# Antibody Variants Against a Bacterial DUF6362 Protein

The target is a bacterial DUF6362 domain-containing protein.

Target sequence: MTQWTPSLVEERLAEAAFVLKRLPEPRRQGYFSVWPEVIHSFADKVGQEPKPMRVIPSPAAISRMEETLSWTVGLDPIDGKIVWLRAYGERWKAICWTVGLQRSAAHEHWLYALCMIAFRLNGRRLNRTLSKRKVIELAGASQR

Starting antibody Fv, numbered sequentially along its heavy (H:) and light (L:) chains: VH: QVQLQESGPGLVKPSQTLSLTCSFSGFSDTPFFHLDGWIRQPSGKGLEWLAYIKYSGSTSYNPSLKSRLTISKDTSKNQVSLKITSVTAADTAVYFCARRQHFQLSYWGQGTLVTVSS VL: DIQMTQSTSSLSASVGDRVTITCRASQRINKFLAWYQQKPGKAVKLLIYYASILHSGVPSRFSGSGSGTDYTLTISSLQQEDFATYFCQQDLGSPLTFGQGTKLEIK

Computed backbone of the complex, before any changes:
Amino acid sequence: MTQWTPSLVEERLAEAAFVLKRLPEPRRQGYFSVWPEVIHSFADKVGQEPKPMRVIPSPAAISRMEETLSWTVGLDPIDGKIVWLRAYGERWKAICWTVGLQRSAAHEHWLYALCMIAFRLNGRRLNRTLSKRKVIELAGASQR
Amino acid sequence: QVQLQESGPGLVKPSQTLSLTCSFSGFSDTPFFHLDGWIRQPSGKGLEWLAYIKYSGSTSYNPSLKSRLTISKDTSKNQVSLKITSVTAADTAVYFCARRQHFQLSYWGQGTLVTVSS
Amino acid sequence: DIQMTQSTSSLSASVGDRVTITCRASQRINKFLAWYQQKPGKAVKLLIYYASILHSGVPSRFSGSGSGTDYTLTISSLQQEDFATYFCQQDLGSPLTFGQGTKLEIK
């Protein structure tokens, strides 16, 4: 059984963003309505951004992307937005501007989101009263 | 116990259509984003991907074989099928079905040999 | 198409040896690489995915590494049951392609 870490979650989110940027038309494979809202804005821009890779993403890569897109369902909307903006390669300055947070707060939301996704994928349930800092500490991500 | 079982004709004459079926059993919770496919291996040679079918029914084919391949599924029977038309001796191989649930093809069948011979 | 090359088709080693099997992609594949173990008459087993992540139930003596175009599978202390053929596979681009395999023979 795969043990998910915040770093592995981060890598899979980056993979999903990478694949999304390279999707061929039409309309992102027919599952657009189940995607997180922030991804809809990226998907609308897919045909206009540079494509550094010439190959069409494999069916398996697309399927991994679709699975990964489901991971942020149920997160606080701000947390989900930050994690996807980072996965898409946005700079922290632009993210902070977009969500109206200072850098340290945005970074904490980002780490928290990664940790919560990892715990959920590992089948762990956490007490809802835990602080973001405590959750990050429990995931072993305090040094990031 | 999770099991994938290939079923095929064993022997097929040239120019006929090869039909294969994969039966899935023992999956207690089929993941929503699963993807099922077929891979073949000619004797003494490497593995060649043939086709995938997604949980949605969308299909993908190896471009070198696309005009001869049809993959389909019967969800009520937990089966995925592959047809290869106009077979030749080059289609002689062991045929595997496989399922990808999260990262990669983590479940494979044991394979079934199909020989194309007059 | 992305071609996957395993330069060694057959490798002989003894129980207890450290074995390294290599795989090269014709272009960068961003760690979208898996390793499989094949034994005659048995289902193929997934060992490693995303270049370095060990699949559930695979012994810790197996490890994977690499990035870009060059990837390796390492068995740190070879066991009798490790006699098999090993394939790499890229899953970045269509069509999905496999290396031709490396047969590991026990001396």
């Amino acid at each position: 059984m795969t043990q998910w870490t915040p770093s592995l979650v981060e890598e899979r989110l980056a993979e999903a963003a990478f694949v999304l940027k390279r999707l061929p038309e039409p309309r992102r494979q027919g599952y657009f309505s189940v995607w997180p809202e922030v991804i809809h804005s990226f998907a609308d821009k897919v045909g206009q951004e540079p494509k550094p890779m010439r190959v069409i993403p494999s069916p398996a890569a697309i399927s991994r992307m679709e699975e990964t897109l489901s991971w942020t369902v149920g997160l606080d909307p701000i947390d989900g937005k930050i994690v996807w903006l980072r996965a898409y390669g946005e700079r922290w300055k632009a993210i902070c501007w977009t969500v109206g947070l200072q850098r340290s707060a945005a970074h904490e939301h980002w780490l928290y989101a990664l940790c919560m996704i990892a715990f959920r994928l590992n089948g762990r349930r956490l007490n809802r009263t835990l602080s973001k800092r405590k959750v990050i500490e429990l995931a072993g991500a305090s040094q990031r | 116990q999770v099991q994938l079982q290939e079923s095929g004709p064993g022997l097929v004459k040239p120019s006929q259509t090869l039909s294969l079926t994969c039966s899935f059993s023992g999956f207690s919770d089929t993941p929503f984003f699963h993807l099922d496919g077929w891979i073949r291996q000619p004797s003494g040679k490497g593995l060649e991907w043939l086709a995938y079918i997604k949980y949605s029914g969308s299909t993908s084919y190896n471009p070198s074989l696309k005009s001869r391949l049809t993959i389909s599924k019967d969800t009520s029977k937990n089966q995925v099928s592959l047809k290869i038309t106009s077979v030749t001796a080059a289609d002689t191989a062991v045929y595997f079905c496989a399922r990808r649930q999260h990262f990669q093809l983590s479940y494979w069948g044991q394979g079934t040999l199909v020989t194309v011979s007059s | 198409d992305i071609q996957m090359t395993q330069s060694t088709s057959s490798l002989s080693a003894s129980v207890g040896d450290r074995v390294t099997i290599t795989c090269r992609a014709s272009q960068r594949i961003n760690k979208f690489l898996a390793w499989y173990q094949q034994k005659p008459g048995k289902a193929v087993k997934l060992l490693i995915y995303y270049a370095s992540i060990l699949h559930s139930g695979v012994p810790s003596r197996f490890s994977g590494s690499g990035s870009g175009t060059d990837y390796t599978l390492t068995i740190s202390s070879l066991q009798q049951e490790d006699f098999a053929t090993y394939f790499c596979q890229q899953d970045l681009g269509s069509p999905l392609t496999f290396g031709q395999g490396t047969k590991l023979e026990i001396k």

Every structure and binding outcome described here is a computed prediction, not a measurement.

## The CDR3 loops

Q: Trial 1 makes the change L:L92P in CDR-L3. How does it compare with the starting design, our baseline?

A: It is far inferior by the score. L:Leu92 rests against target Phe18 and forms a backbone-to-backbone hydrogen bond with target Ser58, whereas the variant cannot be placed reliably. Proline lacks an amide hydrogen and restricts the backbone, so it probably disrupts this pairing.

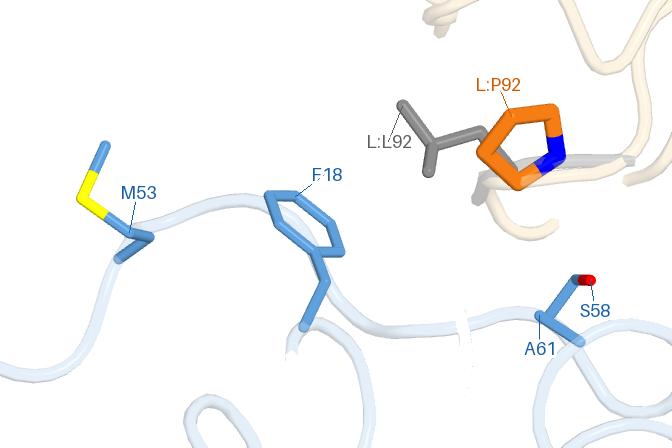
L:L92P, with the old side chain in gray, the new in orange, and target Phe18, Met53, Ser58 and Ala61 in blue. In every panel, a dashed line is a polar contact in that particular model; only those that persist from model to model count as bonds in the text.

Q: What does H:Q104N/L:L96E do in trial 2?

A: The predicted effect is strongly positive, and both changes enter the baseline. In CDR-H3, H:Gln104 grazes target Arg64, while H:Asn104 makes no lasting contact. In CDR-L3, L:Glu96 brushes target Ala60 where leucine brushed Ser58. Meanwhile, H:Phe103 loses its backbone hydrogen bond to target Arg64 but settles against Arg64, Glu67 and Trp71. The benefit may be indirect, and neither change can be credited alone.

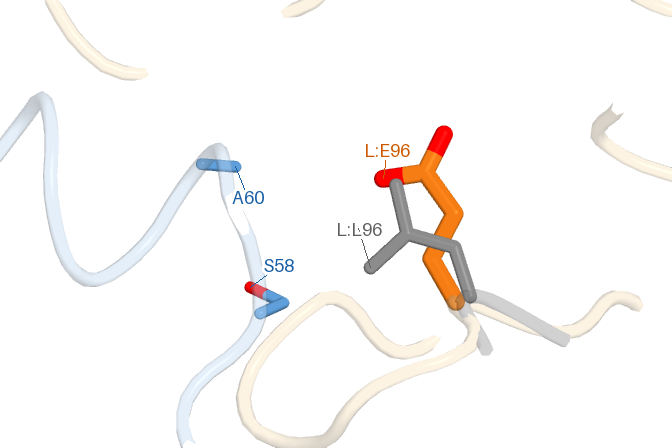
L:L96E beside target Ser58 and Ala60.

## Around CDR-H1

Q: Trial 3 puts H:F32H/H:L35F into CDR-H1. What follows?

A: The calculation heavily disfavors it. Neither residue at H:32 steadily touches the target. H:Leu35 fits against target Pro59, Ala60 and Ser63, but H:Phe35 misses Ala60, and H:Trp49 loses target Pro59. The ring may be too bulky here, although the histidine could also unsettle the loop.

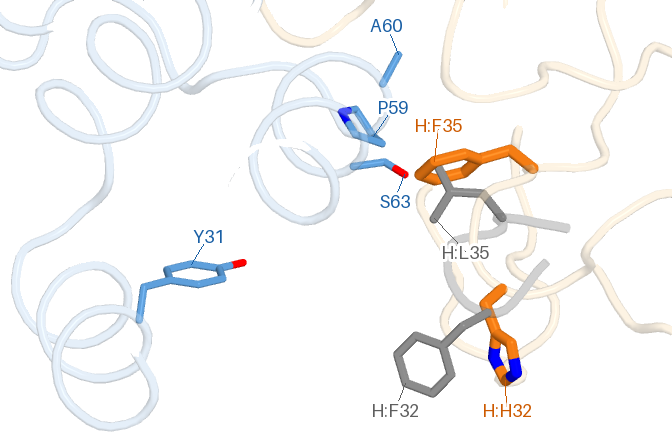
H:F32H/H:L35F with target Tyr31, Pro59, Ala60 and Ser63.

Q: How does H:F33S/H:S60V fare in trial 4?

A: It is expected to be a much weaker binder. H:Phe33 lies across Glu66, Glu67 and Ser70 of the target, while the small serine only skims Ser63 and Glu67. In CDR-H2, H:Val60 touches target Pro59 as serine did. Losing the ring is the likelier cause, though this pair does not isolate it.

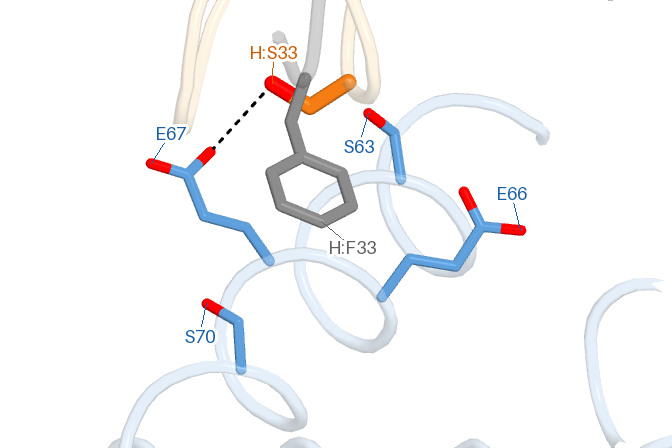
H:F33S facing target Ser63, Glu66, Glu67 and Ser70.

Q: And H:F33H/L:Y50I, in trial 5?

A: The predicted effect is negative. H:His33 keeps target Glu67 and makes a backbone hydrogen bond to Ser63, but gives up Glu66 and Ser70. In CDR-L2, L:Ile50 retains target Arg12 while losing tyrosine's contact with Leu8 and hydrogen bond to Glu11. Both replacements cover less of the target, so either could be responsible.

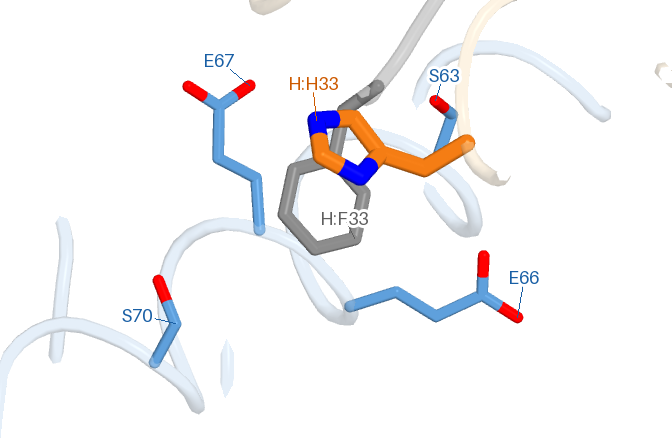
H:F33H near target Ser63, Glu66, Glu67 and Ser70.

## The loops around target Ser58 and Arg64

Q: Where does trial 6, H:F33Y/L:L92F, rank?

A: It is about level by the score, so the baseline stays. H:Tyr33 covers the same target residues as phenylalanine. L:Phe92 preserves the contact with target Phe18 and the backbone bond to Ser58, and also reaches Val55. Both positions seem to tolerate a substitute that maintains their interactions.

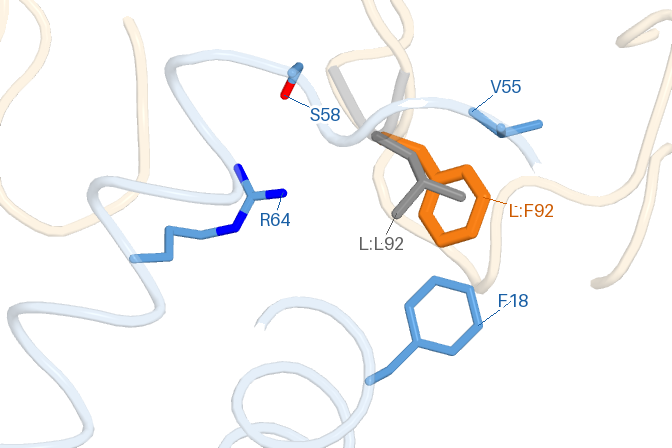
L:L92F among target Phe18, Val55, Ser58 and Arg64.

Q: Trial 7 alters CDR-L3 with L:D91H/L:G93Y. What is the result?

A: It is strongly disfavored by the calculation. L:Asp91 forms a salt bridge with target Arg64, touches Ala60, and hydrogen-bonds through its backbone to Ser58 and Arg64. The variant sits differently, with L:His91 just grazing target Ser33 and Val34. L:Gly93 lightly touches target Val55, Ile56 and Ser58, whereas L:Tyr93 meets Tyr31 and hydrogen-bonds to Glu66. These new contacts apparently cannot replace the original network.

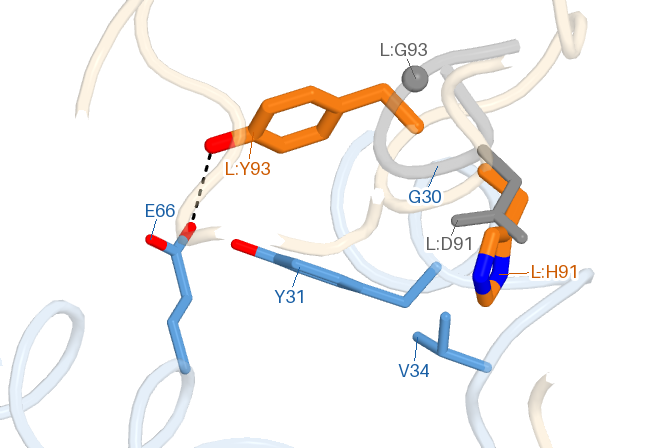
L:D91H/L:G93Y, with the old binder laid onto the new pose, near target Gly30, Tyr31, Val34 and Glu66.

Q: What happens with H:F32Y/L:D91Y in trial 8?

A: A weaker binder is expected. Position H:32 still has no stable target contact. L:Tyr91 keeps target Ala60 and the backbone bond to Ser58, but loses both links to Arg64. A neutral ring cannot offset arginine's charge, which plausibly contributes to the decline.

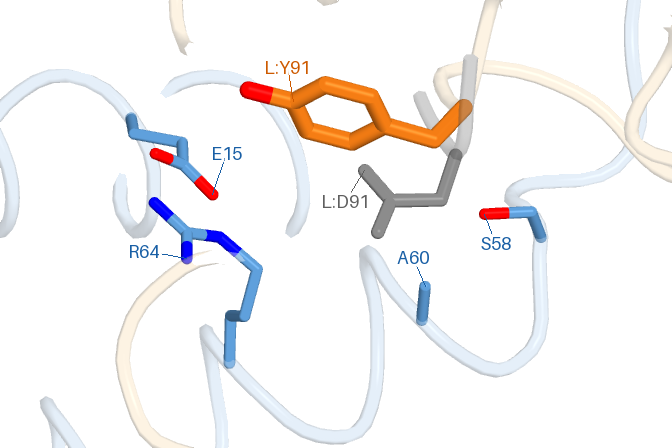
L:D91Y with target Glu15, Ser58, Ala60 and Arg64.

Q: Trial 9 enlarges a CDR-H3 ring with H:F103W. How does it compare?

A: The predicted effect is roughly neutral, and the change is not kept. H:Phe103 contacts target Arg12, Arg64, Glu67 and Trp71, while tryptophan contacts Trp4 and Arg64. Either flat ring can lie against Arg64, which may be what matters.

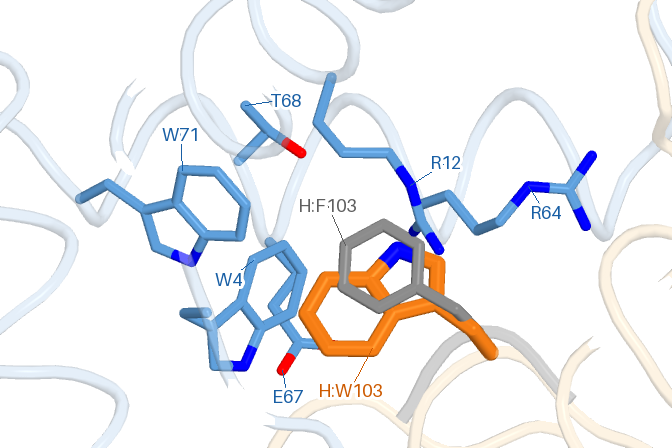
H:F103W amid target Trp4, Arg12, Arg64, Glu67 and Trp71.

Q: What does L:D91W do in trial 10?

A: The score rates it far inferior. No dependable binding arrangement emerges, so new contacts cannot be assigned. Tryptophan removes the charge that pairs with target Arg64 and probably crowds the space near Ser58 and Ala60.

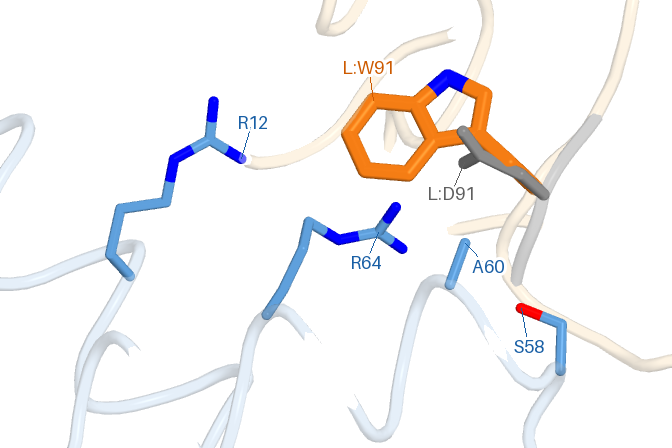
L:D91W laid onto the baseline pose, with target Arg12, Ser58, Ala60 and Arg64.

## CDR-H1 and CDR-L3

Q: Trial 11 introduces H:F33V alone. What is its effect?

A: The calculation disfavors it. Valine only brushes target Ser63 and Glu67, where phenylalanine spans Glu66, Glu67 and Ser70. H:Tyr55 also loses its hydrogen bond to target Glu66. Together with the serine, histidine and tyrosine variants, this suggests that the site needs a large ring, and that hydrophobicity alone is insufficient.

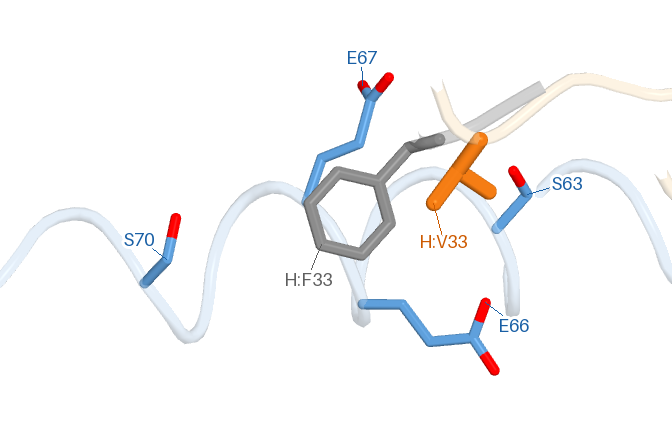
H:F33V opposite target Ser63, Glu66, Glu67 and Ser70.

Q: How does L:D91H fare by itself in trial 12?

A: The predicted effect is strongly negative. The variant has no trustworthy placement, and histidine, usually neutral, is unlikely to replace the salt bridge to target Arg64. This change is thus enough for a large decline without L:G93Y.

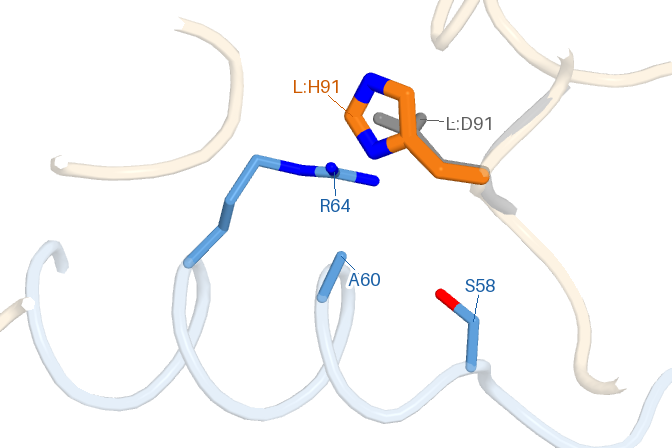
L:D91H laid onto the baseline pose, with target Ser58, Ala60 and Arg64.

Q: What about L:S94F, further along CDR-L3, in trial 13?

A: It is inferior by the score. L:Phe94 keeps serine's backbone bond with target Ile56 and adds packing against Ile56 and Pro59, so its own contacts do not explain the result. The cost may lie in CDR-H3, where H:Arg100 leaves target Ala60 and H:Phe103 leaves target Arg12.

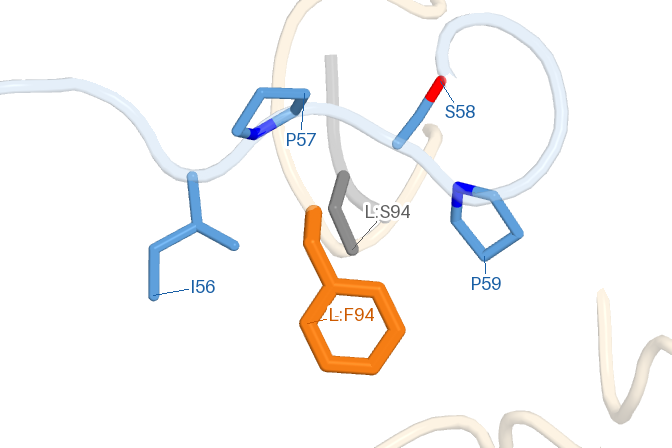
L:S94F alongside target Ile56, Pro57, Ser58 and Pro59.

## The CDR1 loops

Q: Trial 14 makes the change L:K31I in CDR-L1. Which way does it go?

A: It is expected to be a stronger binder and becomes the baseline. L:Lys31 forms a salt bridge with target Glu11, while isoleucine simply rests against that residue. Elsewhere, L:Ile2, L:Leu92 and L:Ser94 gain packing against target Val55, Glu15 and Ile56 respectively, though some heavy-chain contacts lapse. Charged groups must shed water to pair, so this salt bridge may be worth less than the new packing.

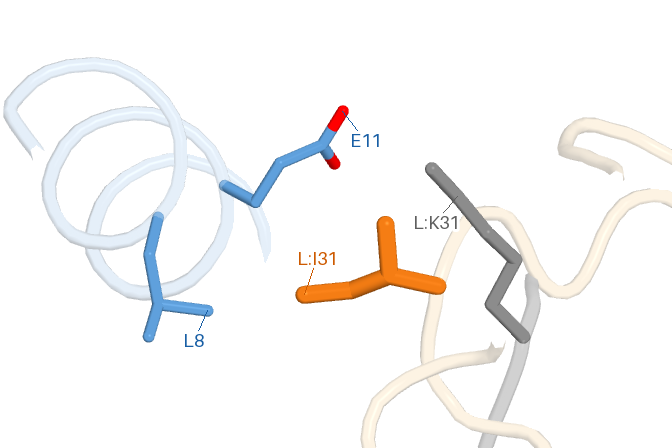
L:K31I next to target Leu8 and Glu11.

Q: What comes of H:L35M/L:I31K in trial 15?

A: The pair is disfavored by the calculation. H:Met35 adds target Ser63 to leucine's contacts with Pro59 and Ala60. The restored L:Lys31 scarcely reaches target Glu11, and L:Ile2 and L:Leu92 lose target Val55 and Glu15. Undoing the previous change could explain the decline, leaving methionine's own effect unknown.

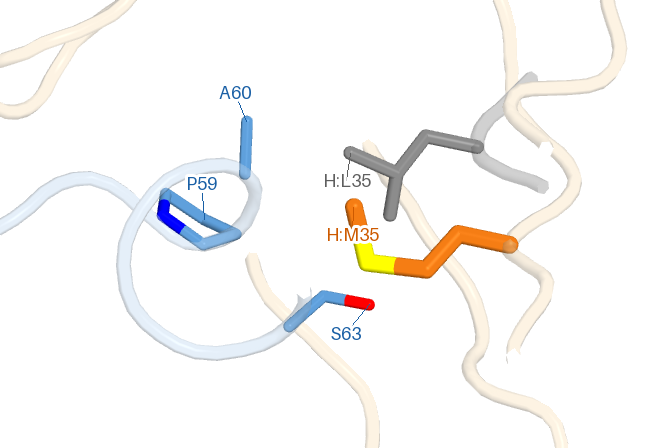
H:L35M against target Pro59, Ala60 and Ser63.

## The whole interface

The best design carries H:Q104N/L:K31I/L:L96E and is far superior to the start by the score, with a confidently predicted interface.

Final sequence: VH: QVQLQESGPGLVKPSQTLSLTCSFSGFSDTPFFHLDGWIRQPSGKGLEWLAYIKYSGSTSYNPSLKSRLTISKDTSKNQVSLKITSVTAADTAVYFCARRQHFNLSYWGQGTLVTVSS VL: DIQMTQSTSSLSASVGDRVTITCRASQRINIFLAWYQQKPGKAVKLLIYYASILHSGVPSRFSGSGSGTDYTLTISSLQQEDFATYFCQQDLGSPETFGQGTKLEIK

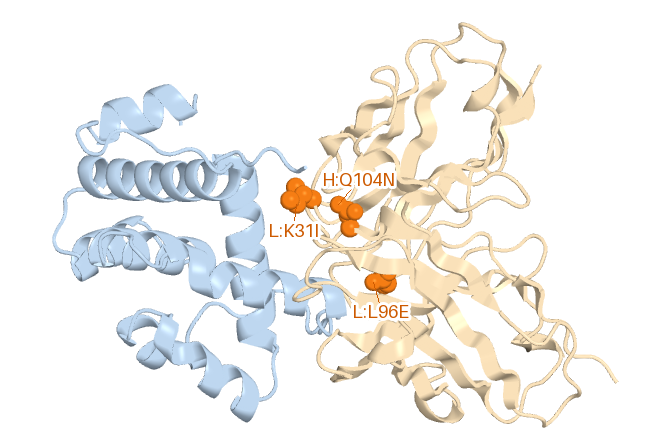
The final complex, with the target pale blue, the binder pale orange, and side chains that differ from the start as orange spheres.

The predictions favor a CDR-L3 with aspartate at L:91 facing target Arg64, and with the backbones of L:92 and L:94 bonded to target Ser58 and Ile56. Leucine or phenylalanine suits L:92, and serine is preferred to phenylalanine at L:94.

Around this core, they favor a large aromatic ring at H:33 over target Glu66 and Glu67, another at H:103 against target Arg64, and isoleucine at L:31 beside target Glu11. They also support keeping H:Asn104 and L:Glu96 together and, less certainly, retaining H:Leu35 and L:Tyr50. They argue against rings at L:91, proline at L:92 and small side chains at H:33.